Nanobody variants against ribosomal protein L30e

The target is 50S ribosomal protein L30e from Nitrososphaerota.

Target sequence: MKMAEGKQVIETKDLKRHLEVISRTGKMILGFRQSYLSILNRKTKLIILASNCPPNLEREIVIACKMAGIPYIKVNVPSVELGYMAGKPFSAAVISILDPGSSNILEQVMPSEEEAY

Starting nanobody, numbered sequentially along the chain: EVQLVESGGGLVQPGGSLRLSCAASGFTVSSNTTGWFRQAPGQEREFVALISAGSGSTDYSDSAKGRFTISRDNAKNTVYLQMNSLKPEDTGVYFCAATRGNYVAAKPRHYHYWGQGTQVTVSS

The two are predicted to dock like this:
């Protein structure tokens, strides 16, 4: 079976829509420090890294994700814009999704079945 | 259908080298995260190395870092694991695995596609 060519990092408009739904119906954390703690406590379901996340912070997050078994994606969205998408007036290099609520972001990023048939 | 076929395993003395290959069909290796896992008898599969979709960023377990190198040849749709300075502790069945999406993860539960495995034995 051929993989679909469009299986890429989530598109910006889809990401914005997901974050809006999660902000209303789910739970997310913005910022390195609180995300790091949430990963280690194994409350995080998915980490989203901004395109310009500082390399030292990214490394620490990746190490924590590896230890705790948390998947992550790196999106082509800079931290200022990512924070804005999450409904905040400040930048976010790291977003932690704890509860996707009514959003299907987890299935879109990590399909459990061949649902794109 | 997606298939991953490992090769290159064998018997080698401590300090030796092996290169494992994982030939993929049914998907493009650059589209997904591909990883190597290993399993000793009676143990759970443990992460060894991964190479991410797209950019090809790599990550390694603590035990593999500095000794093993994962690489990808997109033209051959194949992922490699170069293993140097092998130790008896590296003995086990090595599995190639791939995610279904372009996320990155280091636990077996996040990998959907698995090869049959290739045996690596390091002993004198």
């Amino acid at each position: 079976m051929k993989m679909a060519e469009g299986k890429q990092v989530i598109e910006t408009k889809d990401l914005k829509r997901h974050l809006e739904v999660i902000s209303r119906t789910g739970k997310m954390i913005l910022g390195f420090r609180q995300s790091y703690l949430s990963i280690l406590n194994r409350k995080t379901k998915l980490i989203i890294l901004a395109s310009n996340c500082p390399p030292n912070l990214e490394r620490e997050i990746v190490i924590a994700c590896k230890m705790a078994g948390i998947p992550y994606i790196k999106v082509n969205v800079p931290s200022v814009e990512l924070g804005y998408m999450a409904g905040k007036p400040f930048s976010a290099a790291v977003i932690s999704i704890l509860d996707p609520g009514s959003s299907n972001i987890l299935e879109q990023v990590m399909p459990s079945e061949e649902e794109a048939y | 259908e997606v298939q991953l076929v490992e090769s290159g395993g064998g018997l080698v003395q401590p300090g030796g080298s092996l290169r494992l290959s994982c030939a993929a069909s049914g998907f493009t290796v650059s589209s997904n995260t591909t990883g190597w896992f290993r399993q000793a008898p009676g143990q759970e599969r443990e992460f060894v190395a991964l190479i991410s979709a797209g950019s090809g960023s790599t990550d390694y377990s603590d035990s593999a870092k500095g000794r093993f190198t994962i690489s990808r040849d997109n033209a051959k749709n194949t992922v490699y694991l170069q293993m140097n300075s092998l130790k008896p502790e590296d003995t086990g069945v090595y599995f190639c695995a791939a995610t279904r999406g372009n996320y990155v993860a280091a636990k077996p539960r996040h990998y959907h596609y698995w090869g049959q495995g290739t045996q690596v034995t390091v002993s004198s």

All structures and binding outcomes here come from computation rather than experiment.

Round 1. Y103→K in CDR3 makes a far poorer predicted binder than the starting design. The tyrosine rests against target V109 and M110, and the lysine variant has no reliably modelled pose. A charge probably suits this hydrophobic patch badly. The start remains the working design.

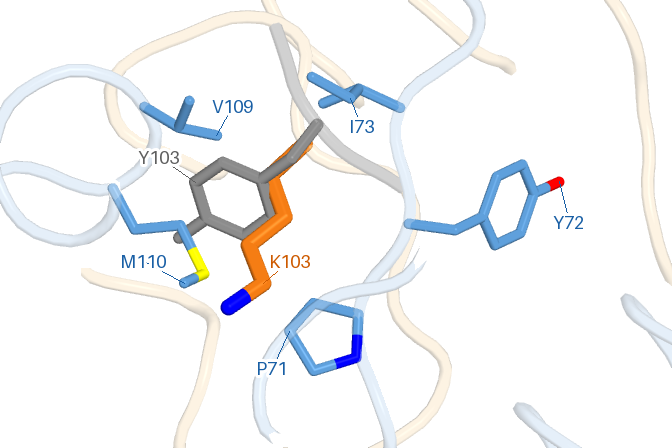
Y103→K overlaid on the earlier pose near target P71, V109 and M110, with the old side chain gray, the new one orange and target residues blue. The close-ups each come from a single predicted structure, whose polar contacts are dashed; the description keeps to bonds found in a majority of the models.

Round 2. With Y103→H, predicted affinity decreases sharply. The complex is too uncertain to assign new contacts, but a smaller, polar ring may cover target V109 and M110 less well than tyrosine does.

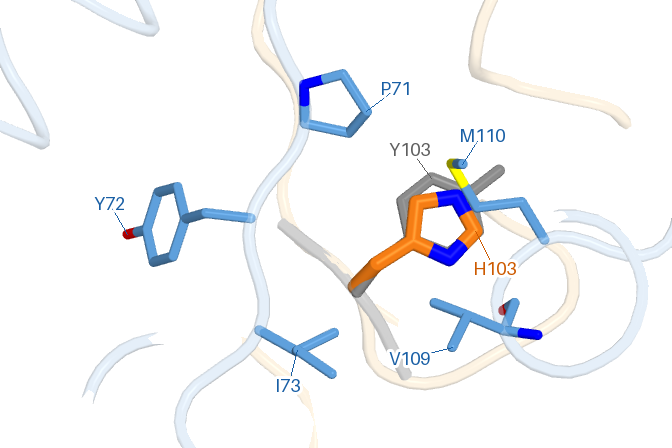
Y103→H overlaid on the earlier pose near target P71, V109 and M110.

Round 3. N32→R, A105→G and H110→F together rank far lower. In the working design, N32 only grazes target M3, while A105 and H110 both lie against target P71. Disturbing the fit around that proline could be costly, though the variant's placement is uncertain and no single mutation can be blamed.

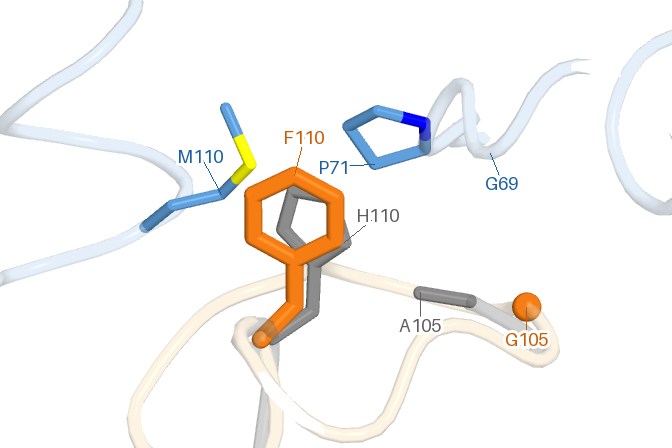
H110→F and A105→G overlaid on the earlier pose beside target G69, P71 and M110.

Round 4. G26→D, F27→Y and D59→N give a much poorer predicted binder. Originally, G26 and F27 in CDR1 meet target M3, the glycine only faintly, and D59 in CDR2 forms a salt bridge with target K66. Neutral asparagine cannot keep that charge pairing, but with no dependable pose, the CDR1 changes remain possible causes too.

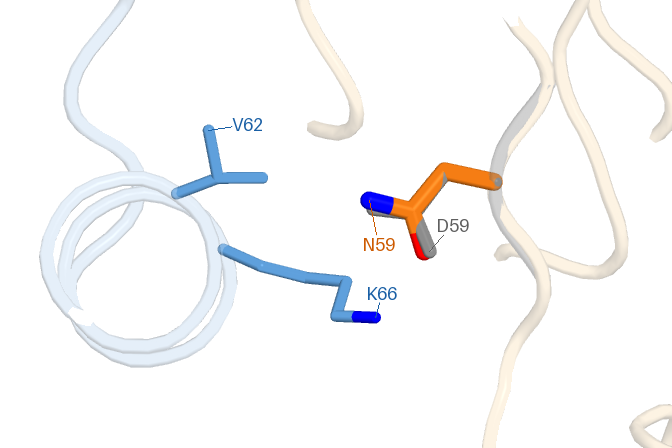
D59→N overlaid on the earlier pose beside target V62 and K66.

Round 5. R109→L alone greatly decreases predicted affinity. The arginine hydrogen-bonds to the backbone of target G69, which a leucine side chain cannot do. The new contacts are unresolved, but the result suggests that a long hydrogen-bond donor is useful here.

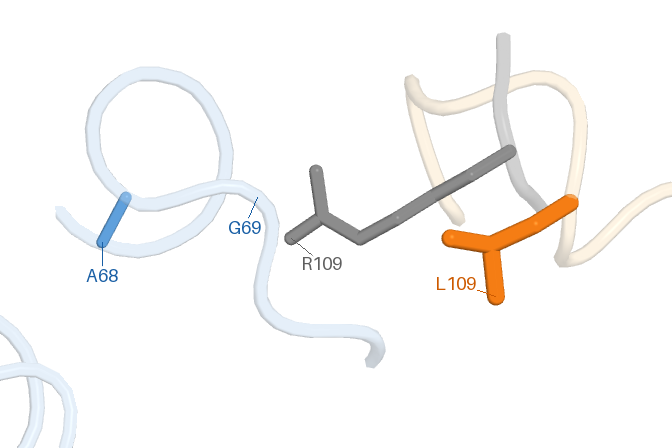
R109→L beside target A68 and G69.

Round 6. The R100→N variant ranks far lower. R100 lies along target P111 and E113 and hydrogen-bonds to the backbone of target S112 and E113. Asparagine can also donate hydrogen bonds, but the variant finds no convincing pose, perhaps for lack of arginine's reach or charge.

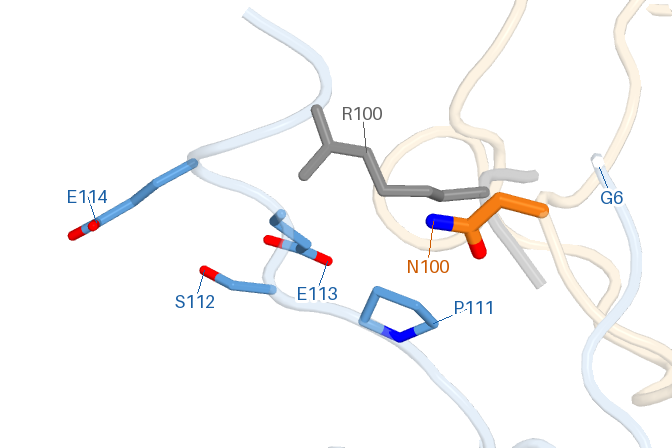
R100→N near target P111, S112, E113 and E114.

Round 7. Combining R100→Y, N102→W and R109→N makes a far poorer predicted binder. Both arginines that bond to the target backbone are removed, and a bulky ring replaces the asparagine touching target V9. The modelled complex is unreliable, and the effects cannot be separated.

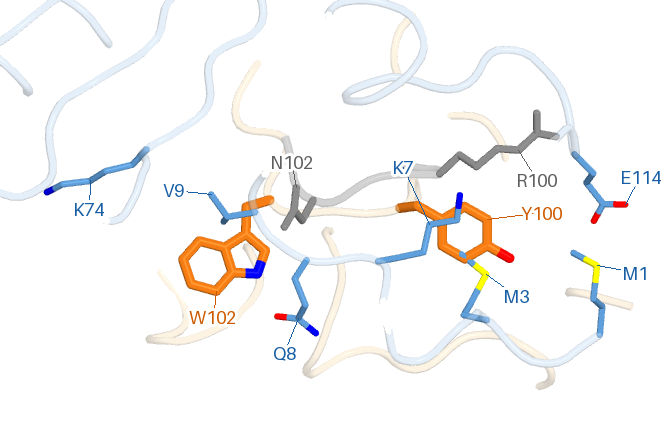
R100→Y and N102→W overlaid on the earlier pose near target K7, Q8, V9 and E114.

Round 8. R100→Y by itself also ranks far lower, with no clear binding geometry. Since neither tyrosine nor asparagine substitutes for arginine, the target loop from P111 to E113 seems to favor a long, flexible, positively charged partner.

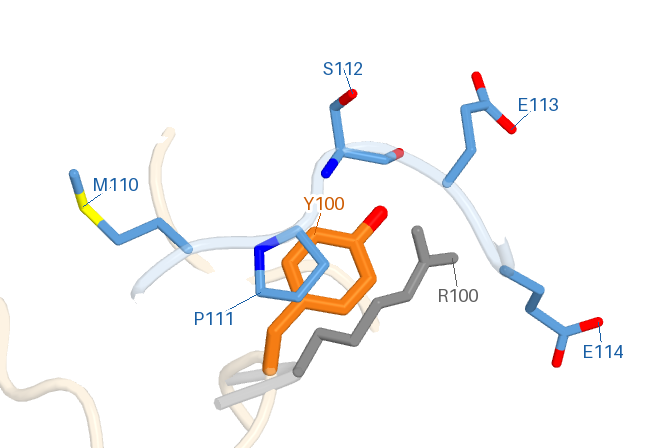
R100→Y overlaid on the earlier pose along target M110 to E114.

Round 9. After Y103→W, predicted affinity decreases steeply. Tryptophan offers plenty of nonpolar surface for target V109 and M110, yet the variant cannot be placed with confidence. Its large, rigid ring may fit poorly where the tyrosine sits.

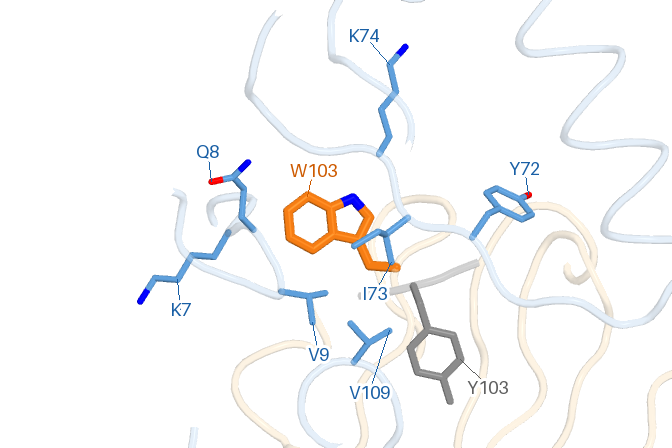
Y103→W among target V9, Y72, I73 and V109.

Round 10. F27→G, S31→D and H110→N yield a much poorer predicted binder. They remove the rings that touch target M3 and P71, and add a charge at position 31, which has no stable target contact. Lost packing is a plausible cause, although there is no trustworthy pose to check it against.

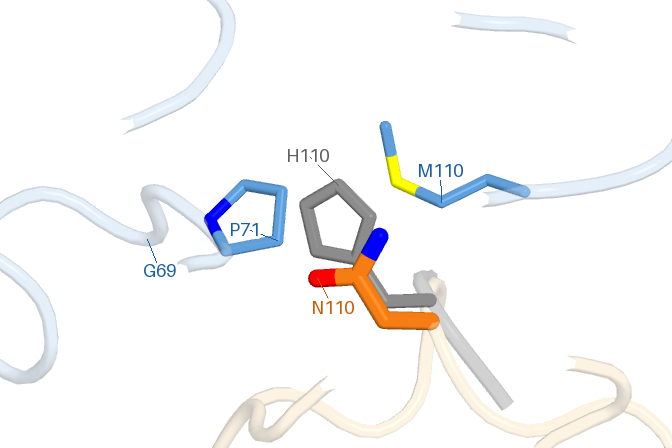
H110→N beside target G69, P71 and M110.

Round 11. The variant carrying G26→M, V104→F and R109→N ranks far lower. Beforehand, G26 skims target M3, and V104 both packs against target Y72 and makes a backbone-to-backbone hydrogen bond with it. The new arrangement is uncertain. Losing R109 is already costly in round 5, so this says little about phenylalanine at 104.

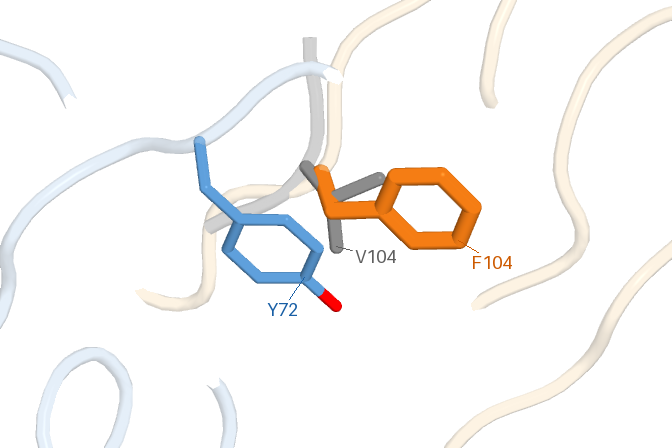
V104→F next to target Y72.

Round 12. With D59→Y, R100→S and Y103→N, predicted affinity decreases greatly. The mutations remove the acid paired with target K66, the arginine bonded to target S112 and E113, and the ring on target V109 and M110. Any of these losses could explain why no credible pose emerges.

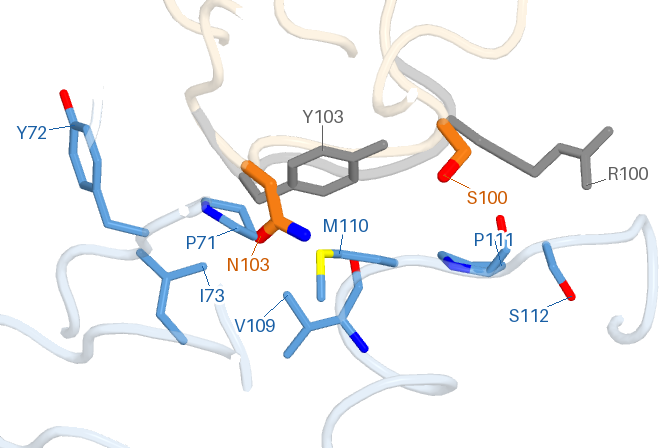
R100→S and Y103→N overlaid on the earlier pose near target P71 and V109 to S112.

Round 13. G101→V, N102→D and Y103→W make a far poorer predicted binder. The original G101 brushes target V109 and P111, and N102 touches target V9; the new contacts cannot be determined. Tryptophan at 103 is unfavorable alone and may be enough to explain the result. The working design is still the starting sequence.

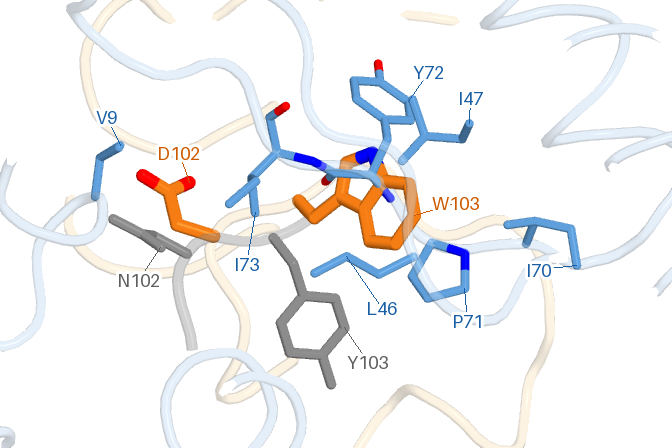
Y103→W and N102→D overlaid on the earlier pose near target V9, L46 and I70 to I73.

Round 14. N102→Q, Y103→L and H110→Y make a far better predicted binder. Where N102 simply touches target V9, the longer glutamine hydrogen-bonds to its backbone and lies against target Q8 and I73. L103 keeps the contacts with target V109 and M110 and adds P71, while Y110 keeps target P71 and adds M110. Leucine may fit this nonpolar patch better than a ring or a polar group does, though no mutation is isolated here.

The pose also shifts. Binder R100 gives up its packing on target P111 and its bond to S112, and bonds to the backbone of target E107. Binder R109 gains a bond to the backbone of target P111. Less favorably, binder A106 loosens from target K66, and binder K65 comes near that like charge. All three mutations enter the working design.

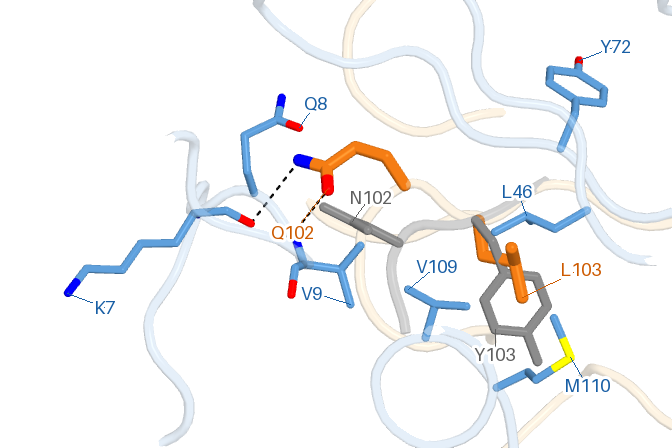
Y103→L and N102→Q among target Q8, V9, Y72, V109 and M110.

Round 15. A106→V increases predicted affinity over the new working design. Alanine hardly reaches target K66, whereas valine packs against it, probably using its extra methyl groups to meet the lysine's hydrocarbon stem. Binder R109 also gains contact with target A116. The mutation is carried forward.

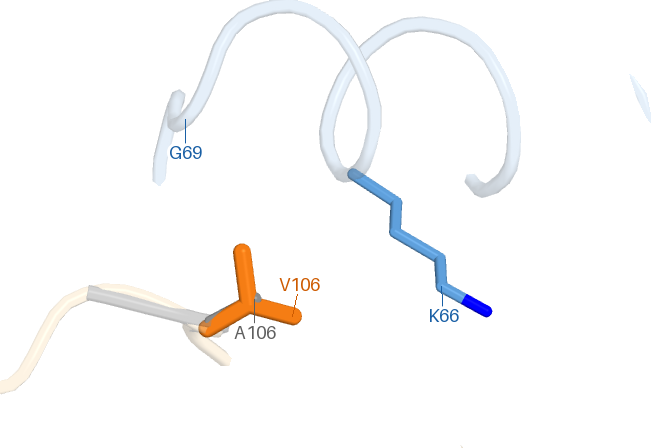
A106→V beside target K66 and G69.

Round 16. S31→D, V106→E and K107→H together rank lower. S31 only grazes target G6, while D31 sits against G6 and K7. E106 keeps the contact with target K66 and adds a salt bridge, and binder Q102 gains packing on target V9. H107, however, loses the lysine's contact with target G69. That loss, or the cost of taking new acids out of water, may outweigh the gains, but the contacts alone do not explain the result. The mutations are not kept.

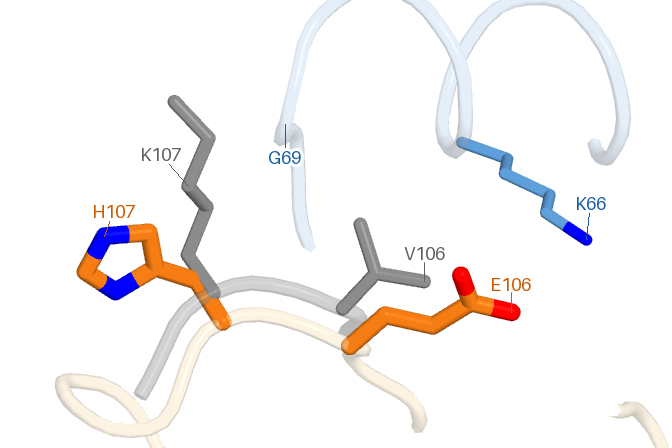
V106→E and K107→H beside target K66 and G69.

The best design is the one from round 15, which carries N102→Q, Y103→L, A106→V and H110→Y. It ranks far higher than the start, and its interface is predicted with confidence.

Final sequence: EVQLVESGGGLVQPGGSLRLSCAASGFTVSSNTTGWFRQAPGQEREFVALISAGSGSTDYSDSAKGRFTISRDNAKNTVYLQMNSLKPEDTGVYFCAATRGQLVAVKPRYYHYWGQGTQVTVSS

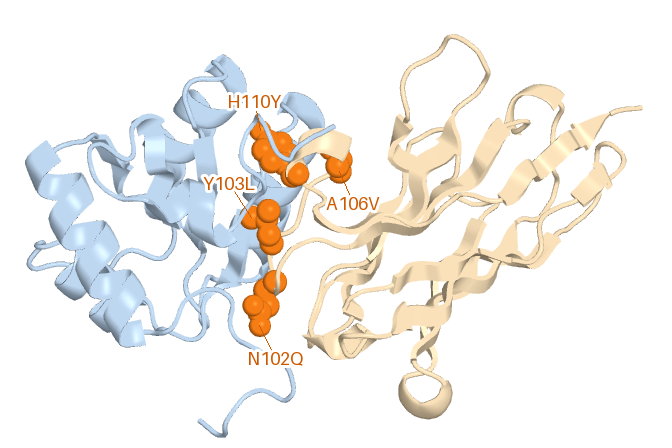
The final complex, with the target pale blue, the binder pale orange and side chains that differ from the start as orange spheres.

The predictions favor an interface carried mostly by CDR3. At its center, binder L103, A105 and Y110 cover the nonpolar patch formed by target P71, V109 and M110, while binder V104 pairs its backbone with target Y72. Around them, long polar side chains reach the target backbone: binder Q102 to V9, R100 to E107 and R109 to P111. The support for Q102, L103 and Y110 applies to them as a set.

Target K66 is a further anchor, met by an acid at binder position 59, the backbone of binder Y60 and a compact hydrophobic side chain at 106, where valine ranks above alanine. Nearby, binder K107 rests on target G69.

The predictions argue against lysine, histidine or tryptophan at 103, asparagine or tyrosine at 100, and leucine at 109, each tested alone in the starting design. They also caution against judging a variant by an added salt bridge, since a design can gain one and still rank lower.